Nanobody mutations against a bacterial rubrerythrin domain

The binder covers a helical face of a bacterial rubrerythrin diiron-binding domain-containing protein, together with the loop at its N-terminus. This surface combines a patch of leucines with many charged side chains. The nanobody meets it mainly through CDR2 and CDR3.

Target sequence: MSHQRNEPLDWNTMSIEDVLLLAIEDEEQARDYYRHAAGLTGNAHTRATLLRLSEMEQGHADQLRAELQELQMQKELETGIAD

Starting nanobody: QVQLVESGGGLVQPGGSLRLSCAASGSISGLSYMGWYRQAPGKQRELVAHISRFGRTNYADSVKGRFTISRDNAKNTVYLQMNSLKPEDTAVYYCNEGSGEDYDWFDPRPSPDDSWGQGTQVTVSS

In silico complex, binder last:
């Protein structure tokens, strides 16, 4: 399966919300990569390590999603107040 | 509520090309994956291609090198360029949009919360 990006990212036009969304995407793909690799190895110690790395990346993604939610709530309050 | 409008299906000879389009509107997630599944008569619906908001792609092995997915975020539209078409590509092609939270890049599966288009028929026949 292909997991490469079609085009390079343009950092100059990305908002902080875009950066958080990209970071979540990257963490979740790393989670999936480690989970997939764990299914391919025959070594039990290697498999356990890969599954642990996958869970670590899930934890990172969860934190970033919470940060994104907080940022989105702040934007809603600022927009509502300005209106 | 995400609404998906598909176009571009049709009848084509083997070796020919088609380009599918799918325009999305409504409350599209910032982490959405958009793309295409297909279903041939008597077969299960299968992934053809997905693309993330940031351009990361996922293709079924059977279409790699022949199909190219792309996304125009300004128009919320995804395109599937289908080249070197074969009779086994004959199917109804469904546009699909889903959130990234439960998505597995190595084992993608439809979620009950996914949005779907009505489908467009692609027929490859001599």
């Amino acid at each position: 399966m292909s997991h490469q990006r079609n085009e390079p990212l343009d950092w100059n036009t990305m908002s902080i919300e875009d950066v958080l969304l990209l970071a979540i995407e990257d963490e979740e793909q790393a989670r999936d990569y480690y989970r997939h690799a764990a299914g391919l190895t025959g070594n039990a110690h290697t498999r356990a390590t890969l599954l642990r790395l996958s869970e670590m990346e899930q934890g990172h993604a969860d934190q970033l999603r919470a940060e994104l939610q907080e940022l989105q709530m702040q934007k809603e309050l600022e927009t509502g107040i300005a209106d | 509520q995400v609404q998906l409008v598909e176009s571009g299906g049709g009848l084509v000879q083997p070796g020919g090309s088609l380009r599918l389009s799918c325009a999305a509107s409504g409350s599209i997630s910032g982490l959405s994956y958009m793309g295409w599944y297909r279903q041939a008569p008597g077969k299960q619906r299968e992934l053809v291609a997905h693309i993330s908001r940031f351009g990361r792609t996922n293709y079924a092995d059977s279409v790699k090198g022949r199909f190219t997915i792309s996304r125009d975020n300004a128009k919320n539209t995804v395109y599937l360029q289908m080249n070197s078409l074969k009779p086994e590509d004959t199917a109804v092609y469904y546009c699909n949009e889903g959130s990234g939270e439960d998505y597995d890049w190595f084992d993608p599966r439809p979620s009950p919360d996914d949005s779907w288009g009505q489908g467009t028929q692609v027929t490859v026949s001599s």

All structures and outcomes here are computed predictions, not measurements. Residues are numbered sequentially along each chain, not by an antibody scheme. Each trial mutates the working design, the best so far, and is compared with it.

Trial 1. G30->L adds a side chain to a CDR1 position that only grazes target L21. The mutation is predicted to be tolerated, with no real gain, and is not kept. Binder L30 and R53 both now rest against L21, but this extra hydrophobic contact seems to add little.

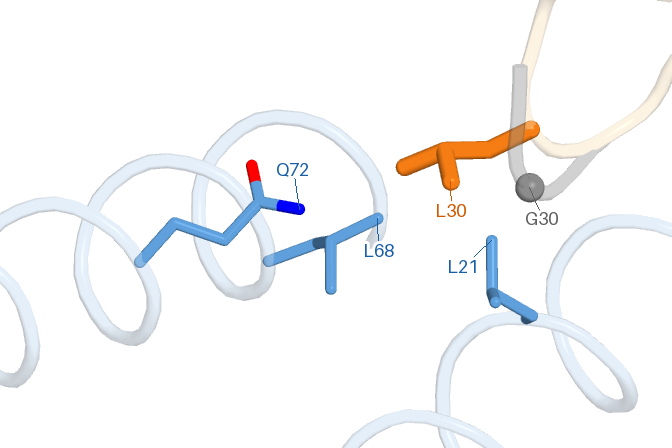
G30->L near target L21, L68 and Q72, with the old side chain gray, the new one orange and target residues blue. Each close-up shows one of several predicted models, with close polar atoms joined by dashes; the text counts only contacts that most of the models share.

Trial 2. I51->L + D104->I changes a CDR2 residue that brushes target N6 and a CDR3 aspartate that forms a salt bridge with target R35, close to the like-charged D32. The pair underperforms badly in silico, and the model cannot place the binder reliably. Losing the salt bridge may contribute, but the two mutations cannot be separated.

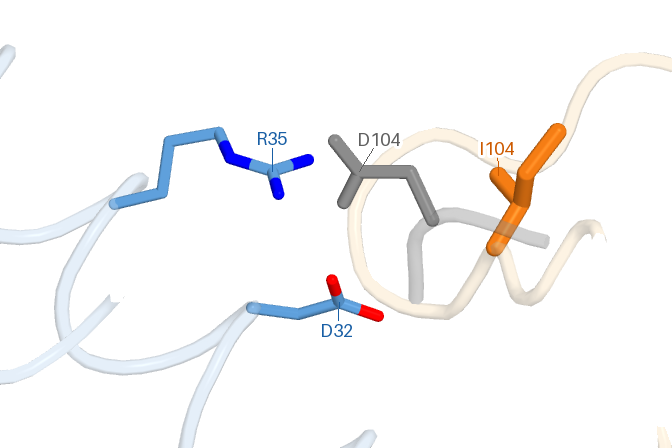
D104->I, laid onto the earlier design's pose, beside target D32 and R35.

Trial 3. F54->H + D104->Y again replaces the partner of target R35, along with the CDR2 phenylalanine that lies against target L9, M14, D18, L21, L22 and E25. The predicted effect is strongly negative, and no dependable pose emerges. A polar ring may suit that leucine-rich pocket poorly, and tyrosine lacks aspartate's charge, so either change could be responsible.

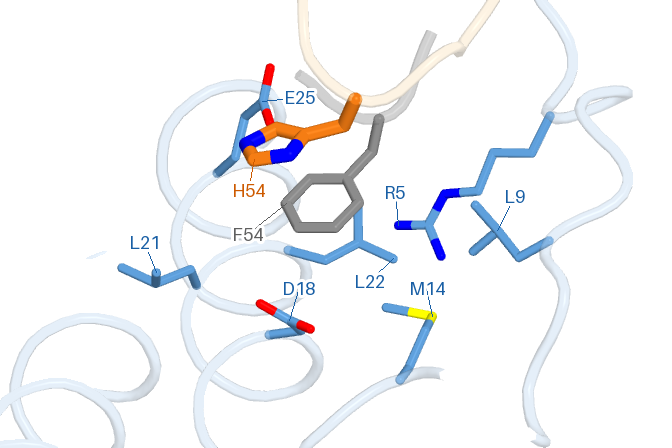
F54->H among target R5, L9, M14, D18, L21, L22 and E25.

Trial 4. F54->A removes the ring from that pocket, at a position whose backbone also hydrogen-bonds to target R5. This is a poorer predicted binder, and its placement is uncertain. Alanine can still offer backbone bonds, so the loss probably reflects the missing hydrophobic bulk.

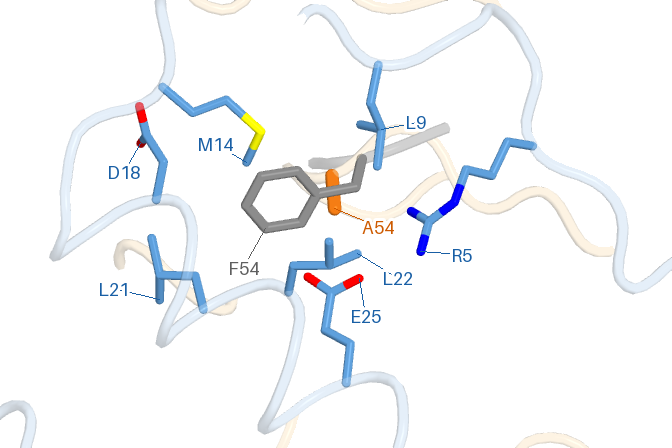
F54->A among target R5, L9, M14, D18, L21, L22 and E25.

Trial 5. F106->H alters the CDR3 ring that sits against target H3, D32, Y33 and H36. Predicted binding is about the same, and the working design stands. Histidine keeps the contacts with D32 and H36, suggesting that a smaller, more polar ring is enough here.

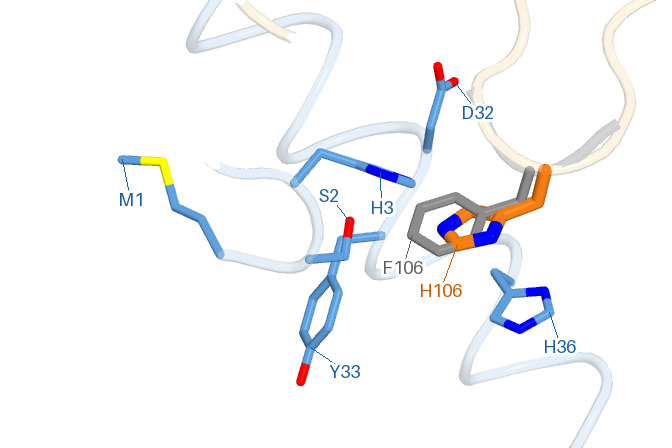
F106->H with target M1, S2, H3, D32, Y33 and H36.

Trial 6. F106->R exchanges the same ring, next to target D32 and H36, for a long, positive side chain. The mutation is predicted to be damaging, and the model settles on no clear arrangement. Despite the nearby aspartate, the site appears to favor a compact ring over a flexible charge.

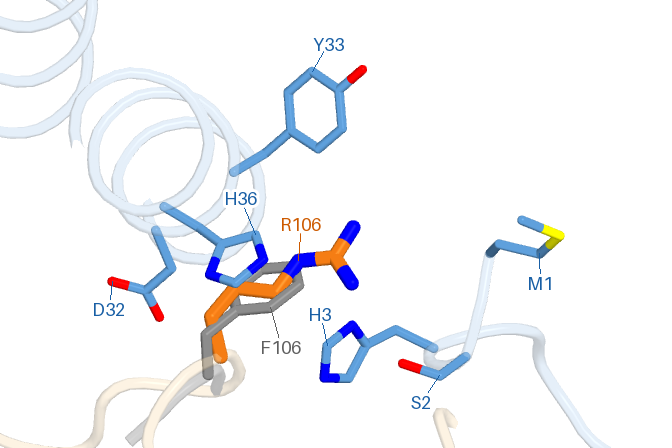
F106->R with target M1, S2, H3, D32, Y33 and H36.

Trial 7. L31->F + T57->Q replaces a CDR1 leucine lying on target L21 and I24 and a CDR2 threonine that skims target S2, H3, Q4 and N6. The pair outperforms the working design in silico and is carried forward. F31 makes no lasting target contact, and Q57 only brushes the loop. Binder R53 now meets L21, while framework I69 loses its backbone bond to target N6. These contacts do not explain the gain, and neither mutation can be credited alone.

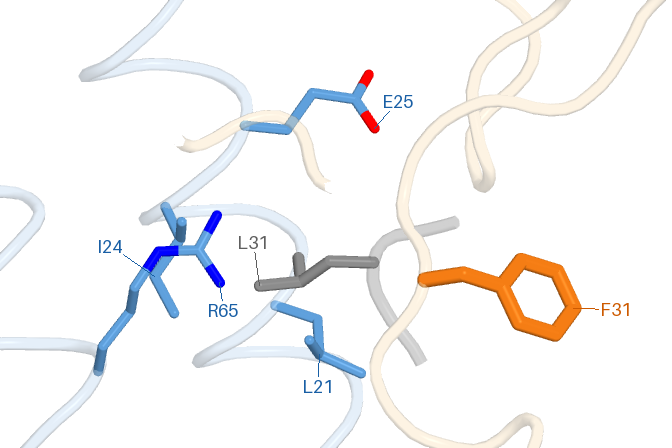
L31->F near target L21, I24, E25 and R65.

Trial 8. S29->A removes a hydroxyl from a CDR1 residue with no consistent target contact. The variant underperforms in silico. Alanine does not engage the target either, so any cause is probably indirect, perhaps a change in loop shape.

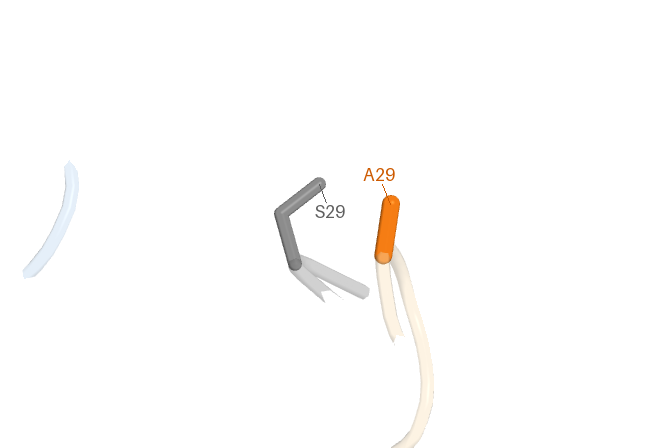
S29->A, with no target residue close enough to be drawn.

Trial 9. R53->Y changes the CDR2 arginine resting on target L21. It is predicted to destabilize the complex severely, leaving no trustworthy pose. Arginine can lay its aliphatic stem on the leucine while carrying a positive charge near target D18 and E25, a combination that a rigid, neutral ring may fail to replace.

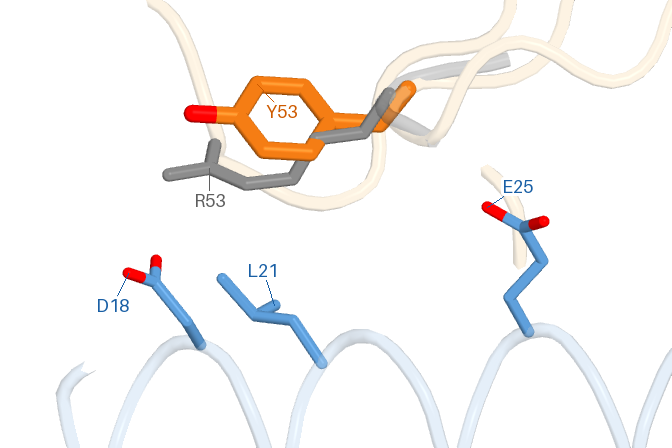
R53->Y near target D18, L21 and E25.

Trial 10. F106->Y adds a hydroxyl to the ring, which in this working design touches target M1, D32, Y33 and H36. The mutation is predicted to be advantageous and is kept. Y106 stays against D32, Y33 and H36, with no new hydrogen bond to account for the gain. A full-sized ring with a polar tip may simply suit these partly polar surroundings.

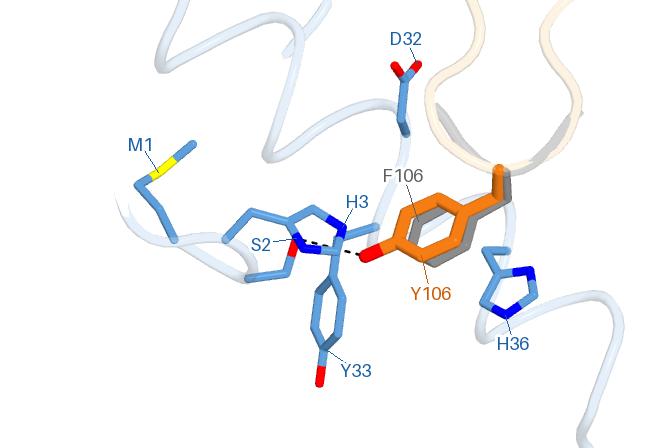
F106->Y with target M1, S2, H3, D32, Y33 and H36.

Trial 11. E101->R reverses the charge of a CDR3 residue that touches target R65, bonds through backbone to target R31 and lies close to the like-charged target D62. The result is a better predicted binder and becomes the working design. R101 forms a salt bridge with D62, lies along target Q58 and adds a backbone bond with target E28 to the one with R31. Turning repulsion into attraction is the likely reason.

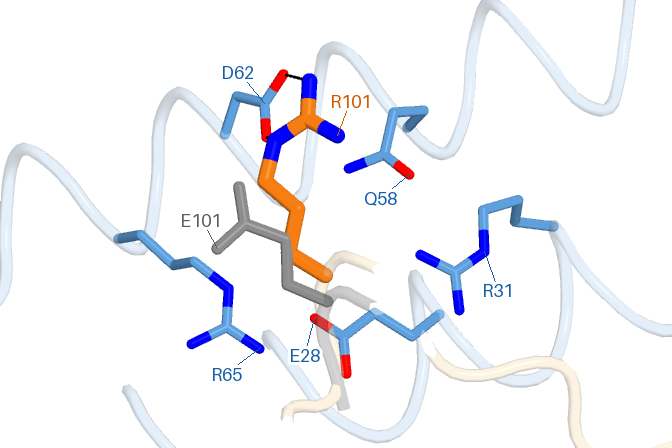
E101->R among target E28, R31, Q58, D62 and R65.

Trial 12. Q57->Y replaces a glutamine that by now hydrogen-bonds to target N6. The predicted effect is negative. Tyrosine bonds to target Q4 and spreads over Q4, R5 and N6, and binder I69 regains its backbone bond to N6. The broader contact does not help, perhaps because glutamine's own bond to N6 is worth more.

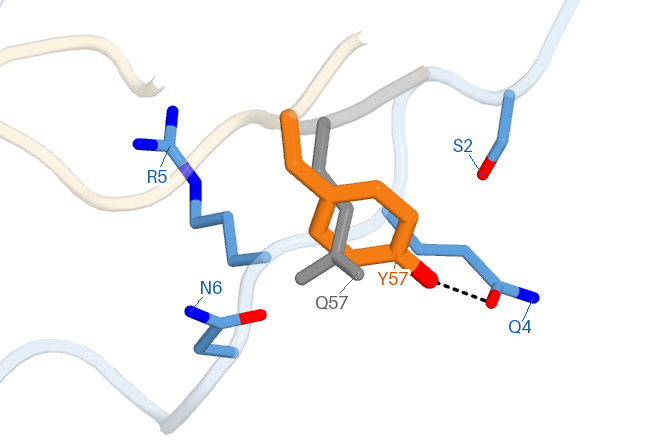
Q57->Y beside target S2, Q4, R5 and N6.

Trial 13. R53->Y + G100->S changes the arginine on target L21, which now also has a backbone bond with target E25, and a CDR3 glycine whose backbone bonds to target R31. The pair is a poorer predicted binder. S100 keeps that bond and adds hydrogen bonds to target E28 and R65, but Y53 only grazes E25, and binder Y33 and W105 lose contact with target Q29. Trial 9 makes R53->Y a suspect, while serine's own effect remains unknown.

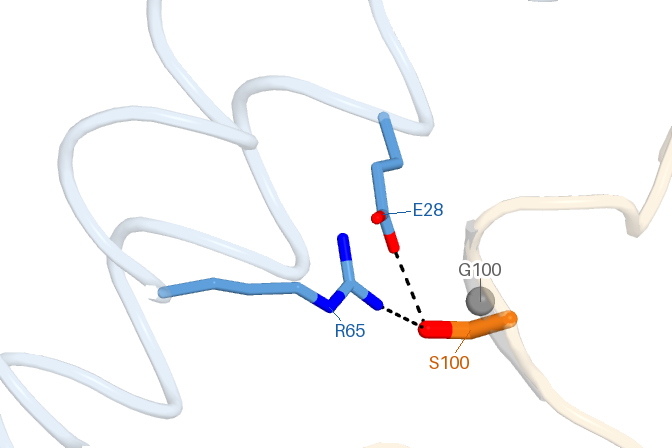
G100->S near target E28 and R65.

Trial 14. Y103->S shrinks a CDR3 residue whose one steady contact is a backbone bond to target R31. The mutation is predicted to be highly damaging. That bond survives, while binder F54 loses a backbone bond to target E25. The contacts hardly explain so large a drop, though the ring may support the shape of CDR3.

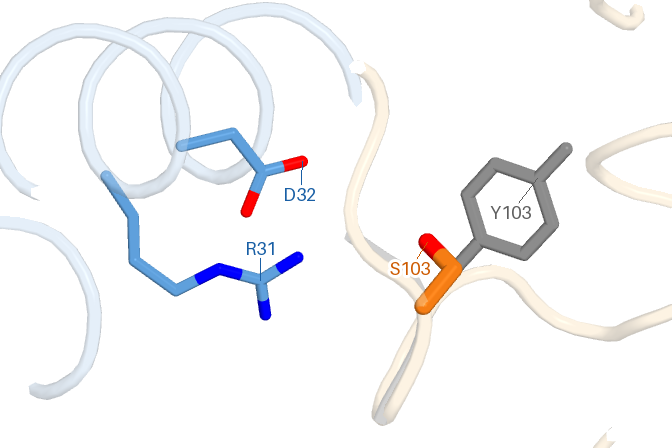
Y103->S beside target R31 and D32.

Trial 15. R101->T shortens the residue that pairs with target D62 and contacts target E28, R31 and Q58. This is predicted to destabilize the complex. Threonine makes no stable target contact, and binder Y33 and F54 lose bonds to target Q29 and E25, respectively. New contacts from binder N58 and W105 to target H3 do not compensate. As trial 11 suggests, this position seems to need both reach and positive charge.

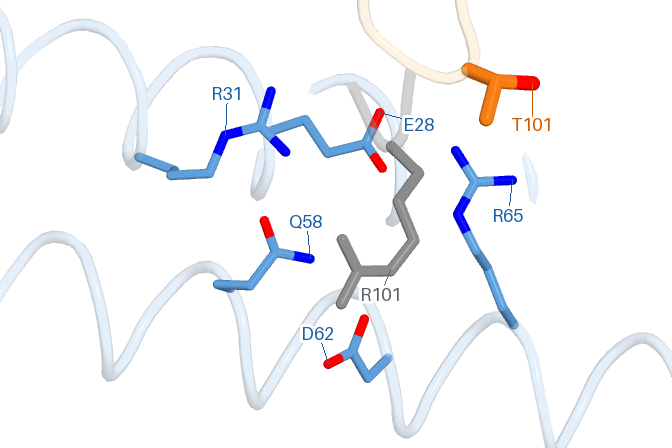
R101->T among target E28, R31, Q58, D62 and R65.

Trial 16. G100->A adds a methyl group to the glycine bonded to target R31. The variant underperforms in silico. The backbone bond remains and binder Q57 gains packing against target N6, so the contacts offer no explanation. The loop may rely on glycine's backbone freedom.

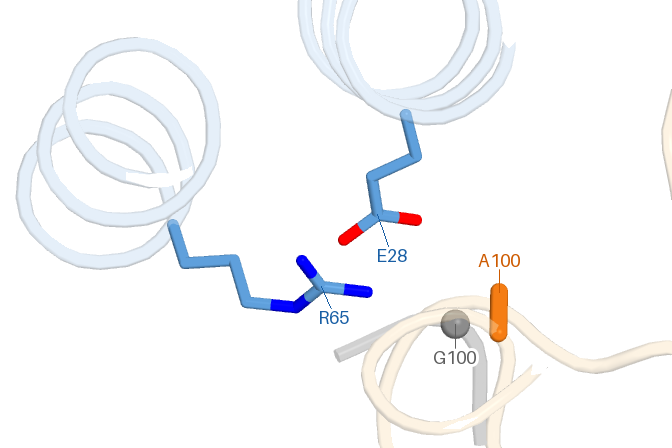
G100->A near target E28 and R65.

The best design overall comes from trial 11 and carries L31->F + T57->Q + E101->R + F106->Y. It is a far better predicted binder than the start, although its modelled interface is only moderately confident.

Final nanobody: QVQLVESGGGLVQPGGSLRLSCAASGSISGFSYMGWYRQAPGKQRELVAHISRFGRQNYADSVKGRFTISRDNAKNTVYLQMNSLKPEDTAVYYCNEGSGRDYDWYDPRPSPDDSWGQGTQVTVSS

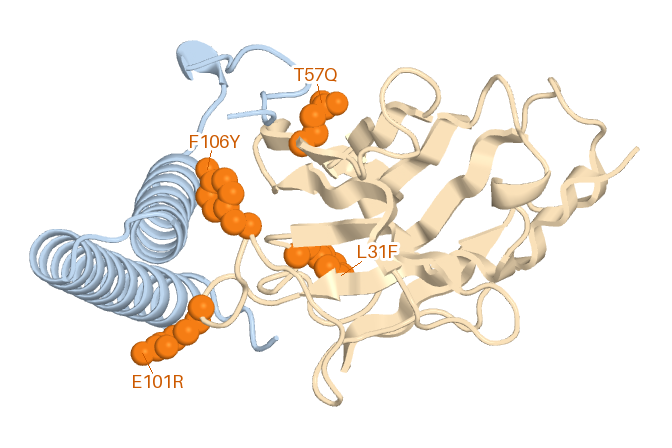
The final complex, with the target pale blue, the binder pale orange and side chains that differ from the start as orange spheres.

In CDR2, the predictions favor a large hydrophobic ring at binder position 54, filling the pocket of target L9, L21 and L22, and arginine at 53 against L21. At 57 they prefer glutamine, bonded to target N6, over tyrosine. Binder S52 and R56 engage target E25, and R56 also pairs with D26, but neither position is tested.

In CDR3, they favor a long, positive side chain at 101 for target D62, and an aromatic ring at 106, tyrosine best among those tried, against target D32, Y33 and H36. Binder D104 pairs with target R35, though it is never mutated alone. Binder S29, G100 and Y103 appear worth preserving despite having little side-chain contact with the target.

The predictions argue against shrinking binder F54 or Y103, and against tyrosine at 53, arginine at 106, or an acidic or short residue at 101. Added contact alone, as with leucine at 30 or tyrosine at 57, brings no predicted gain.